# Fitting a nanobody to a FlgJ-related protein

A phenylalanine on a helix of the target, a putative FlgJ-related protein from Fluviicoccus, meets the leucine-rich CDR3 loop of our starting nanobody. Around it lie other aromatic residues and a pair of loop aspartates.

Target sequence: MICDWPMRPNNSSLATSKPRLLPRLLAVGLSLIAAAAQARPAPPPWAAMGARLQTLNREILADRQRVDAIARQYLSSDDISEDDFNWLKLNAEKYGLEPRQRGDRNFFNALLSRMDVVPPSLALAQGWLEYGWRKPKPTRFPPACAPRCMAGNRTLAPEDMHAWVLTINTEPAGANFRTVRAQLRQQKRPLSGRTLAPALEPLTSEHGRYTARLTTVIRQFKMDRWDP

Starting nanobody: DVQLVESGGGVVQPGGSLRLSCVASGYPLSLANVGWYRQAPGKEREKVAHISRSGSISYADSAKGRFTISRDESKNTVYLQMNSLRPEDTAAYYCRALGLSYLFLYWGQGTLVTVSS

This is the structural model for those sequences.
């Protein structure tokens, strides 16, 4: 099961910065107002991961552009360079495409149905439900999360995010997600985590309750601002 | 499991003709895009002629009007008929088969063509 995500999320409440002690000279009637005016919320604990997921999505979109360019050349001339062939073969293997005996147009469509972005809010919300995002501890993150997720107090490495996204894009239980995502693209609709969360249901065991919780967390914490 | 074997190369005088053959095993060439390429000593490999799986044909400018590519499906063979040969045509000639539906790109071993006076 690719979604054998562990475990108990840490119970979380975002701690606010403790107010500084004010000098006695500033305590006369103005200290409480000044302290309140300085209370800015810290960036959310998932902000760095959100930015890394956006970077990964930009790389995937660039790869999609390359596939489109190769497809235009191939469909017009029935030829591609050896470098482009080797690149396509590597990515077909990465995305788990089996050889097909039908039309080369179907090859490009099959690759692009898997080589696509996953809205960052989905990963961020899952991290909340599983780990609470209270602090970066060695915890299990998505089932495709490599041992690096267990390393100290550091944020997940981009490679761990690649594995998580690749699991969604290759596993049989992710086929519904990929189909709905492709439909949204055809309709020129946004690829938002709230819209796509229900399509993750076959990757869960809670008959829609988990994906409803993802949607709630995305909305509650405005995690969709990391989405395209 | 796909193999390509070229034959028909040799030594010929300028103005002569040769017919190269590329015989495939393990895959029907009618379902592949097949090209003839050549590489002269000290030069980069270049495409000479191409026949797509749909039957579309193209030639390099250097070959146009002198060379003819064709396919015989009953023998699983692609031919390059080379007429009016010139010393500049001296090279190793290679067959290449390409198919994205099966994700293959195969080269033959090559056959040598020498055009000398």
């Amino acid at each position: 099961m690719i979604c054998d995500w562990p475990m108990r999320p840490n119970n979380s409440s975002l701690a606010t910065s403790k107010p500084r002690l004010l000098p006695r000279l500033l305590a006369v009637g103005l200290s409480l107002i000044a302290a309140a005016a300085q209370a800015r919320p810290a960036p959310p604990p998932w902000a760095a991961m959100g930015a890394r997921l956006q970077t990964l999505n930009r790389e995937i979109l660039a790869d999609r552009q390359r596939v489109d360019a190769i497809a235009r050349q191939y469909l017009s001339s029935d030829d591609i360079s050896e470098d482009d062939f080797n690149w396509l073969k590597l990515n077909a293997e990465k995305y788990g495409l089996e050889p097909r005996q039908r039309g080369d147009r179907n090859f490009f469509n099959a690759l692009l149905s898997r080589m696509d972005v996953v809205p960052p809010s989905l990963a961020l919300a899952q991290g909340w439900l599983e780990y609470g995002w209270r602090k970066p501890k060695p915890t299990r993150f998505p089932p495709a999360c490599a041992p690096r997720c267990m390393a100290g107090n550091r944020t997940l490495a981009p490679e761990d995010m690649h594995a998580w996204v690749l699991t969604i894009n290759t596993e049989p239980a992710g086929a519904n997600f990929r189909t709905v995502r492709a439909q949204l693209r055809q309709q020129k609709r946004p690829l938002s985590g709230r819209t796509l969360a229900p399509a993750l249901e076959p990757l869960t065991s809670e008959h829609g309750r988990y994906t409803a919780r993802l949607t709630t967390v995305i909305r509650q914490f405005k995690m969709d601002r990391w989405d395209p | 499991d796909v193999q390509l074997v070229e034959s028909g190369g040799g030594v010929v005088q300028p103005g002569g003709s040769l017919r190269l053959s590329c015989v495939a095993s393990g895959y029907p060439l009618s379902l592949a895009n097949v090209g003839w390429y050549r590489q002269a000593p000290g030069k980069e490999r270049e495409k000479v002629a191409h026949i797509s799986r749909s039957g579309s044909i193209s030639y390099a400018d250097s070959a146009k009007g002198r060379f003819t590519i064709s396919r015989d499906e009953s023998k699983n063979t692609v031919y390059l008929q080379m007429n009016s040969l010139r010393p500049e045509d001296t090279a190793a000639y290679y067959c290449r088969a390409l198919g994205l539906s099966y994700l293959f790109l195969y080269w033959g071993q090559g056959t040598l063509v020498t055009v000398s006076s």

All structures and binding outcomes here are computed, not measured. Residues are numbered sequentially along each chain, without an antibody numbering scheme. Each trial mutates the best binder so far, called the incumbent.

## 1. R96L

My guess from the prediction is that R96L greatly weakens binding. In CDR3, R96 forms a salt bridge with target D79; with leucine there, no reliable complex emerges. A greasy side chain may be a poor neighbour for that carboxylate, although this trial cannot separate losing charge from losing polarity. The starting design stays.

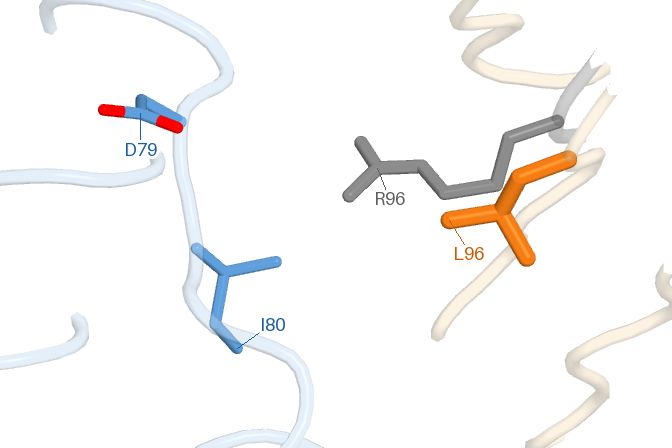
R96L near target D79 and I80, with the old side chain gray, the new one orange and target residues blue. The close-ups each come from a single predicted structure, whose polar contacts are dashed; some don't hold up in repeat predictions, and the text doesn't count them.

## 2. Y102H

Relative to the incumbent, Y102H gives a roughly equivalent predicted binder. Y102 in CDR3 only grazes target P99 and R100, whereas histidine rests against that arginine. The closer contact brings no evident advantage, so tyrosine stays.

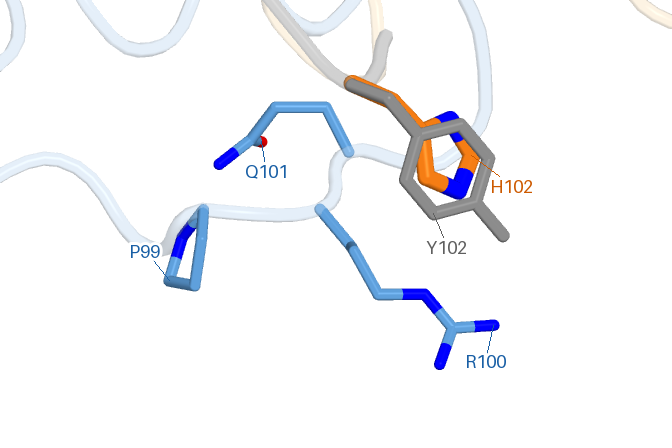
Y102H beside target P99, R100 and Q101.

## 3. L105M

Next is L105M: predicted affinity is about maintained. Both leucine and methionine at this CDR3 position lie against target E82 and F85. Two nonpolar side chains of similar bulk appear to do the same job, and the incumbent keeps leucine.

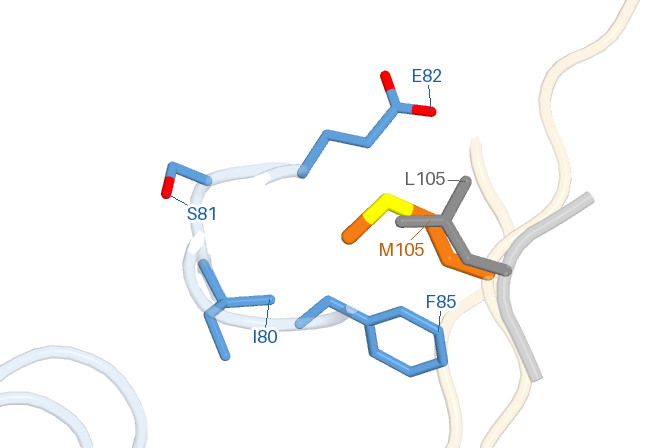
L105M with target I80, S81, E82 and F85.

## 4. L100I and S101D

Through L100I and S101D together, the modelled interaction is reinforced. In CDR3, isoleucine keeps leucine's contacts with target Y74, F107 and F108, gives up F85, L88 and D104, and reaches I80.

Replacing the binder's S101 with aspartate moves a backbone hydrogen bond from target R100 to Q101 and adds contact with target G103. The backbone still bonds to target D104, but serine's side-chain bond gives way to two negative charges close together. Better loop fit may outweigh that repulsion, though neither mutation can be credited alone. Both carry forward.

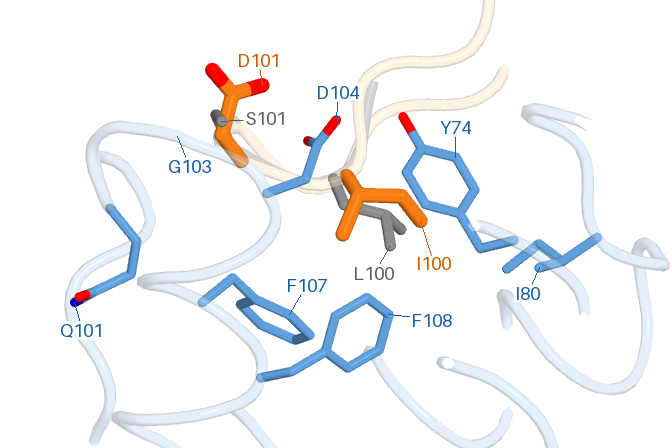
L100I and S101D among target Y74, I80, Q101, G103, D104, F107 and F108.

## 5. R96N

With R96N, the design is predicted to rank above the incumbent as a binder. The salt bridge to target D79 goes, and asparagine finds no lasting partner on the target. Elsewhere, binder D101 gains a hydrogen bond to the backbone of target F107, binder R53 loses its salt bridge to target D104, and binder I100 leaves target I80 and F107.

These contacts do not readily explain the gain. They do show that the bridge from position 96 is dispensable, suggesting that leucine's trouble was its greasiness or shape. R96N is kept.

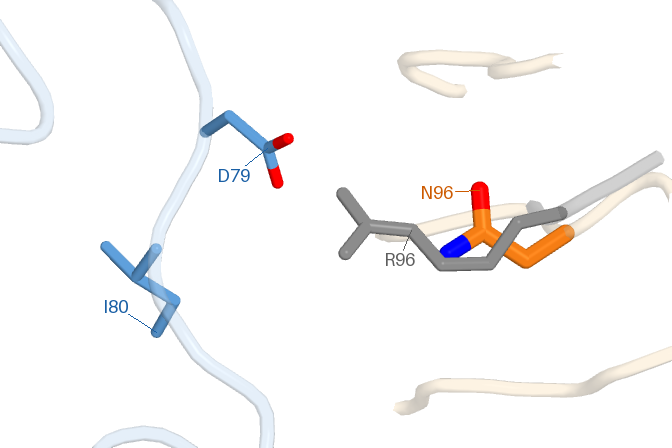
R96N near target D79 and I80.

## 6. L98G

I expect L98G to weaken binding severely. L98 in CDR3 leans on target F85, and the glycine variant cannot be placed on the target with confidence. Removing the side chain probably sacrifices hydrophobic contact and loosens the loop. Leucine stays.

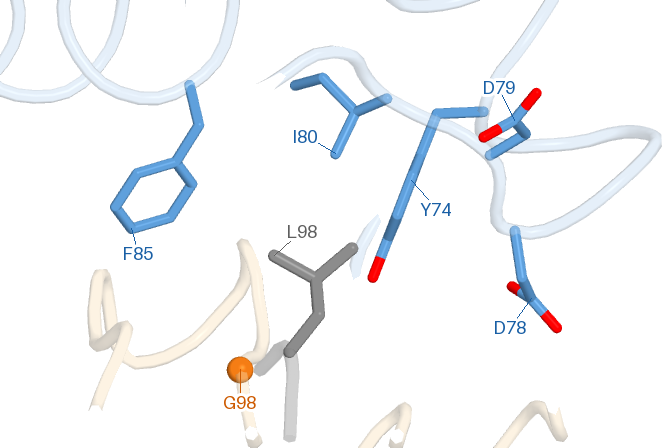
L98G with target Y74, D78, D79, I80 and F85.

## 7. Y102P

Compared with the incumbent, Y102P makes a better predicted binder. By now the tyrosine lies against target R100; proline merely brushes target P99 and Q101. Its neighbours adjust: binder L98 trades target F85 for I80, binder I100 regains target F107, and binder D101 meets target N106. Proline restricts the backbone, so it may help by shaping CDR3. Y102P joins the incumbent.

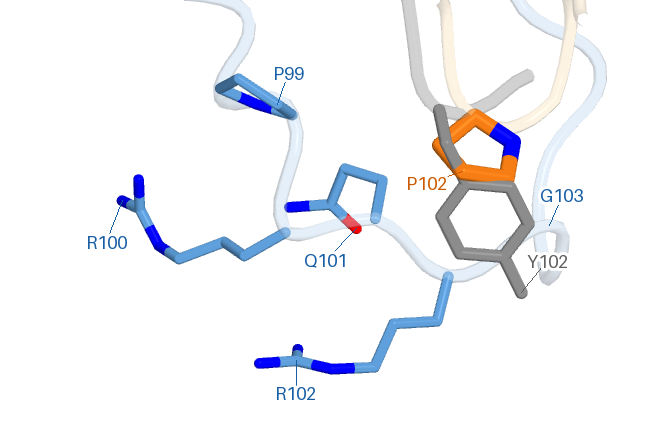
Y102P beside the target loop from P99 to G103.

## 8. L103R

Next is L103R: predicted affinity falls sharply. L103 in CDR3 nestles against target F85, K89 and F107, while arginine yields no convincing bound arrangement. A positive charge is probably unwelcome on this largely nonpolar surface, especially beside a lysine. The mutation is dropped.

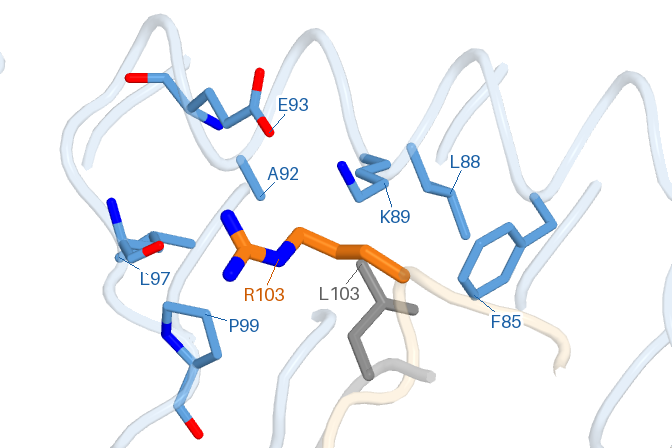
L103R laid onto the earlier design's pose, near target F85, L88, K89 and A92.

## 9. G99S

Owing to G99S, the computed interaction is strengthened. Glycine and serine alike only skim target F85, so direct contact does not explain it. Elsewhere, binder R53 recovers its salt bridge to target D104, and binder L98 adds target D79 and F85. In exchange, binder S52 loses its hydrogen bond to target D78, and binder D101 loses its links to target N106 and F107. Replacing a flexible glycine may reseat CDR3. G99S carries forward.

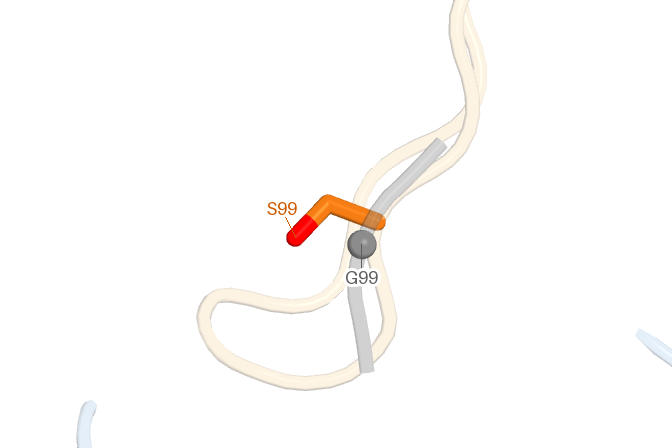
G99S, with no target residue close enough to be drawn.

## 10. N33W

With N33W, the design likely ranks far below the incumbent in predicted binding. N33 in CDR1 hydrogen-bonds to target Y74 and to the backbone of D78, a residue it also rests against. Tryptophan leaves the complex without a dependable pose. Its large ring presumably cannot fit this spot or reproduce both bonds. Asparagine stays.

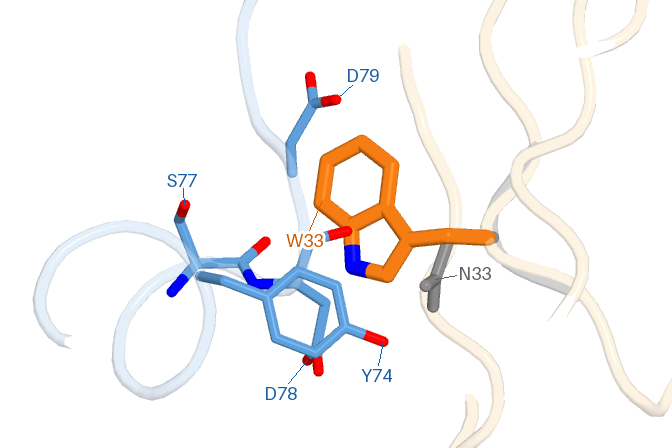
N33W laid onto the earlier design's pose, near target Y74, S77, D78 and D79.

## 11. R53I and L103I

My reading of the prediction is that R53I and L103I together greatly weaken binding. In CDR2, R53I exchanges the salt bridge to target D104 for a glancing contact with target Y74. Binder I103 retains leucine's partners, target F85, L88, K89 and F107. Binder L98 also loses target D79, and binder P102 loses target R100. The missing bridge is the more obvious suspect, but isoleucine's branching could disturb CDR3, and neither mutation is tested alone. Both are dropped.

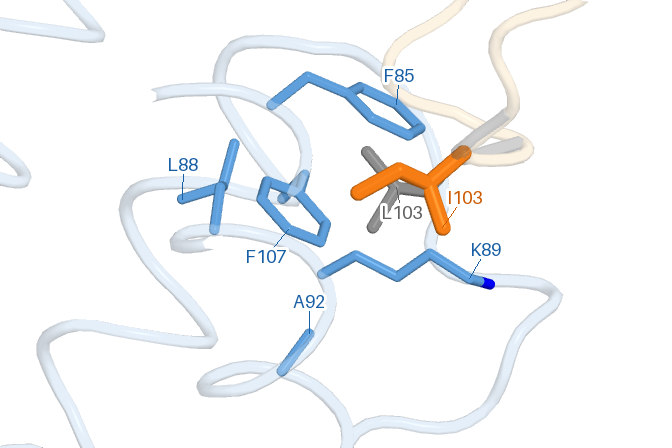
L103I among target F85, L88, K89, A92 and F107.

## 12. H50K and L98V

Relative to the incumbent, H50K and L98V make a poorer predicted binder. H50 in CDR2 lies against target D78 and D79. Lysine instead forms a salt bridge to D79, but framework K47 loses its own, so the aspartate simply changes partners. Meanwhile, the shorter V98 keeps target F85 and loses D79 and I80. Reduced packing at either position could account for the decline. Neither mutation is kept.

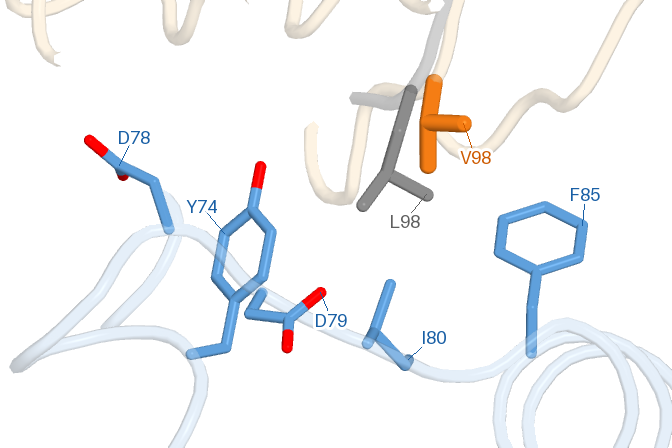
L98V with target Y74, D78, D79, I80 and F85.

## 13. H50Y and S52H

Next come H50Y and S52H: predicted affinity is much worse. Both new CDR2 residues still touch target D78 and add hydrogen bonds, tyrosine to its backbone and histidine to its side chain. However, position 50 loses target D79, and binder N33 no longer rests against D78, while binder D101 picks up target R102. Two larger side chains may together crowd the aspartates; extra hydrogen bonds do not guarantee a better fit. The incumbent stands.

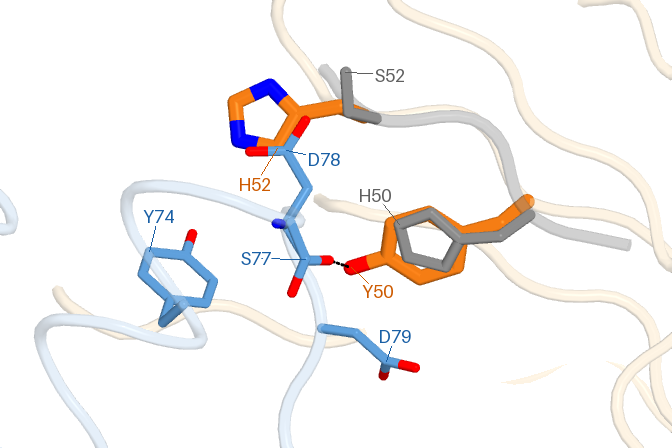
H50Y and S52H near target Y74, S77, D78 and D79.

## 14. L105V

Because of L105V, the modelled interaction is undermined. Valine holds target F85 but no longer reaches E82. Binder R53 gains a salt bridge to target D78 and binder I100 trades target D104 for F85, while binder H50 and L98 lose target D78 and D79, respectively. Since methionine is tolerated here, reach seems to matter. Leucine stays.

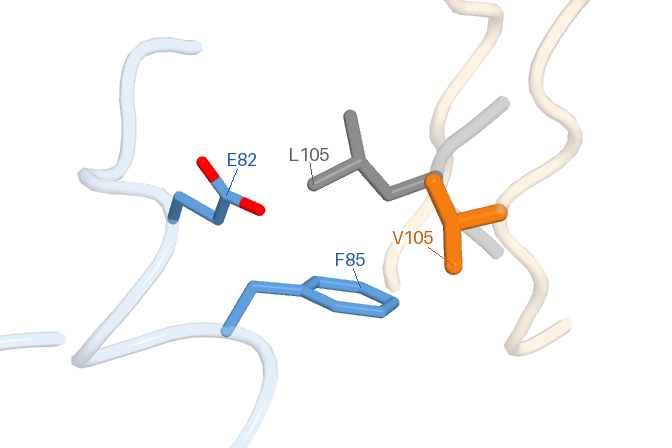
L105V beside target E82 and F85.

## 15. D101W

With D101W, the design is expected to rank far below the incumbent as a binder. Binder D101 sits against the target loop, hydrogen-bonding to the backbone of its Q101, R102 and G103, while its own backbone bonds to target D104. No trustworthy pose appears with tryptophan. A small carboxylate suits backbone NH groups, and a bulky ring probably cannot take its place. Aspartate stays.

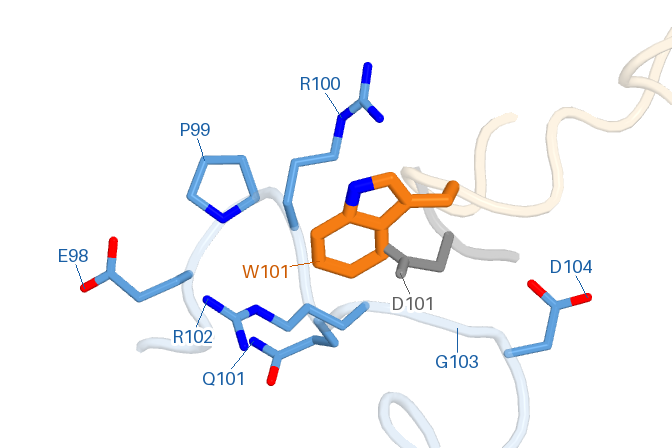
D101W laid onto the earlier design's pose, beside target residues E98 to D104.

## The resulting design

The best design is the incumbent from trial 9, carrying R96N, G99S, L100I, S101D and Y102P. It is predicted to bind far better than the start, with a confidently modelled interface.

Final sequence: DVQLVESGGGVVQPGGSLRLSCVASGYPLSLANVGWYRQAPGKEREKVAHISRSGSISYADSAKGRFTISRDESKNTVYLQMNSLRPEDTAAYYCNALSIDPLFLYWGQGTLVTVSS

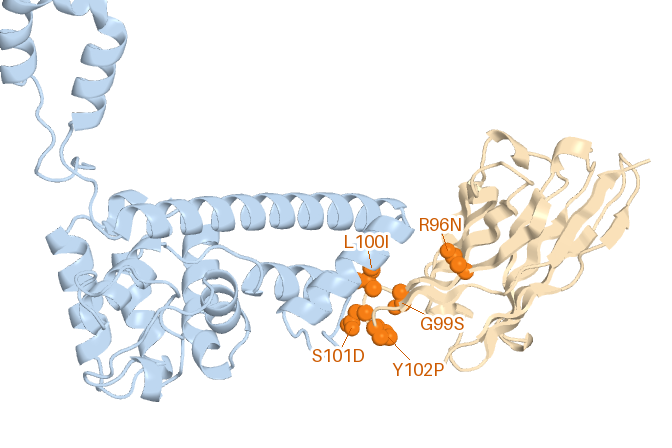
The whole final complex, with the target pale blue, the binder pale orange and side chains that differ from the start as orange spheres.

## What this target wants

The predictions favor medium-sized nonpolar side chains at binder positions 98, 100, 103 and 105, covering the surface around target Y74, F85, F107 and F108. Within that same CDR3, they favor a small hydrogen-bond acceptor, D101, facing the target loop's backbone. Binder N96, S99 and P102 make little direct contact and may help through loop shape.

Around this patch, the favored design meets the target with polar groups: binder N33 bonds to target Y74 and D78, framework Y37 and K47 engage target D79, and binder R53 pairs with target D104. Binder H50 and S52 fit against target D78.

The predictions discourage shortening binder L98 or L105, putting arginine at 103 or leucine at 96, and placing tryptophan at 33 or 101. They also disfavor enlarging 50 and 52 together, and the pairs R53I with L103I and H50K with L98V.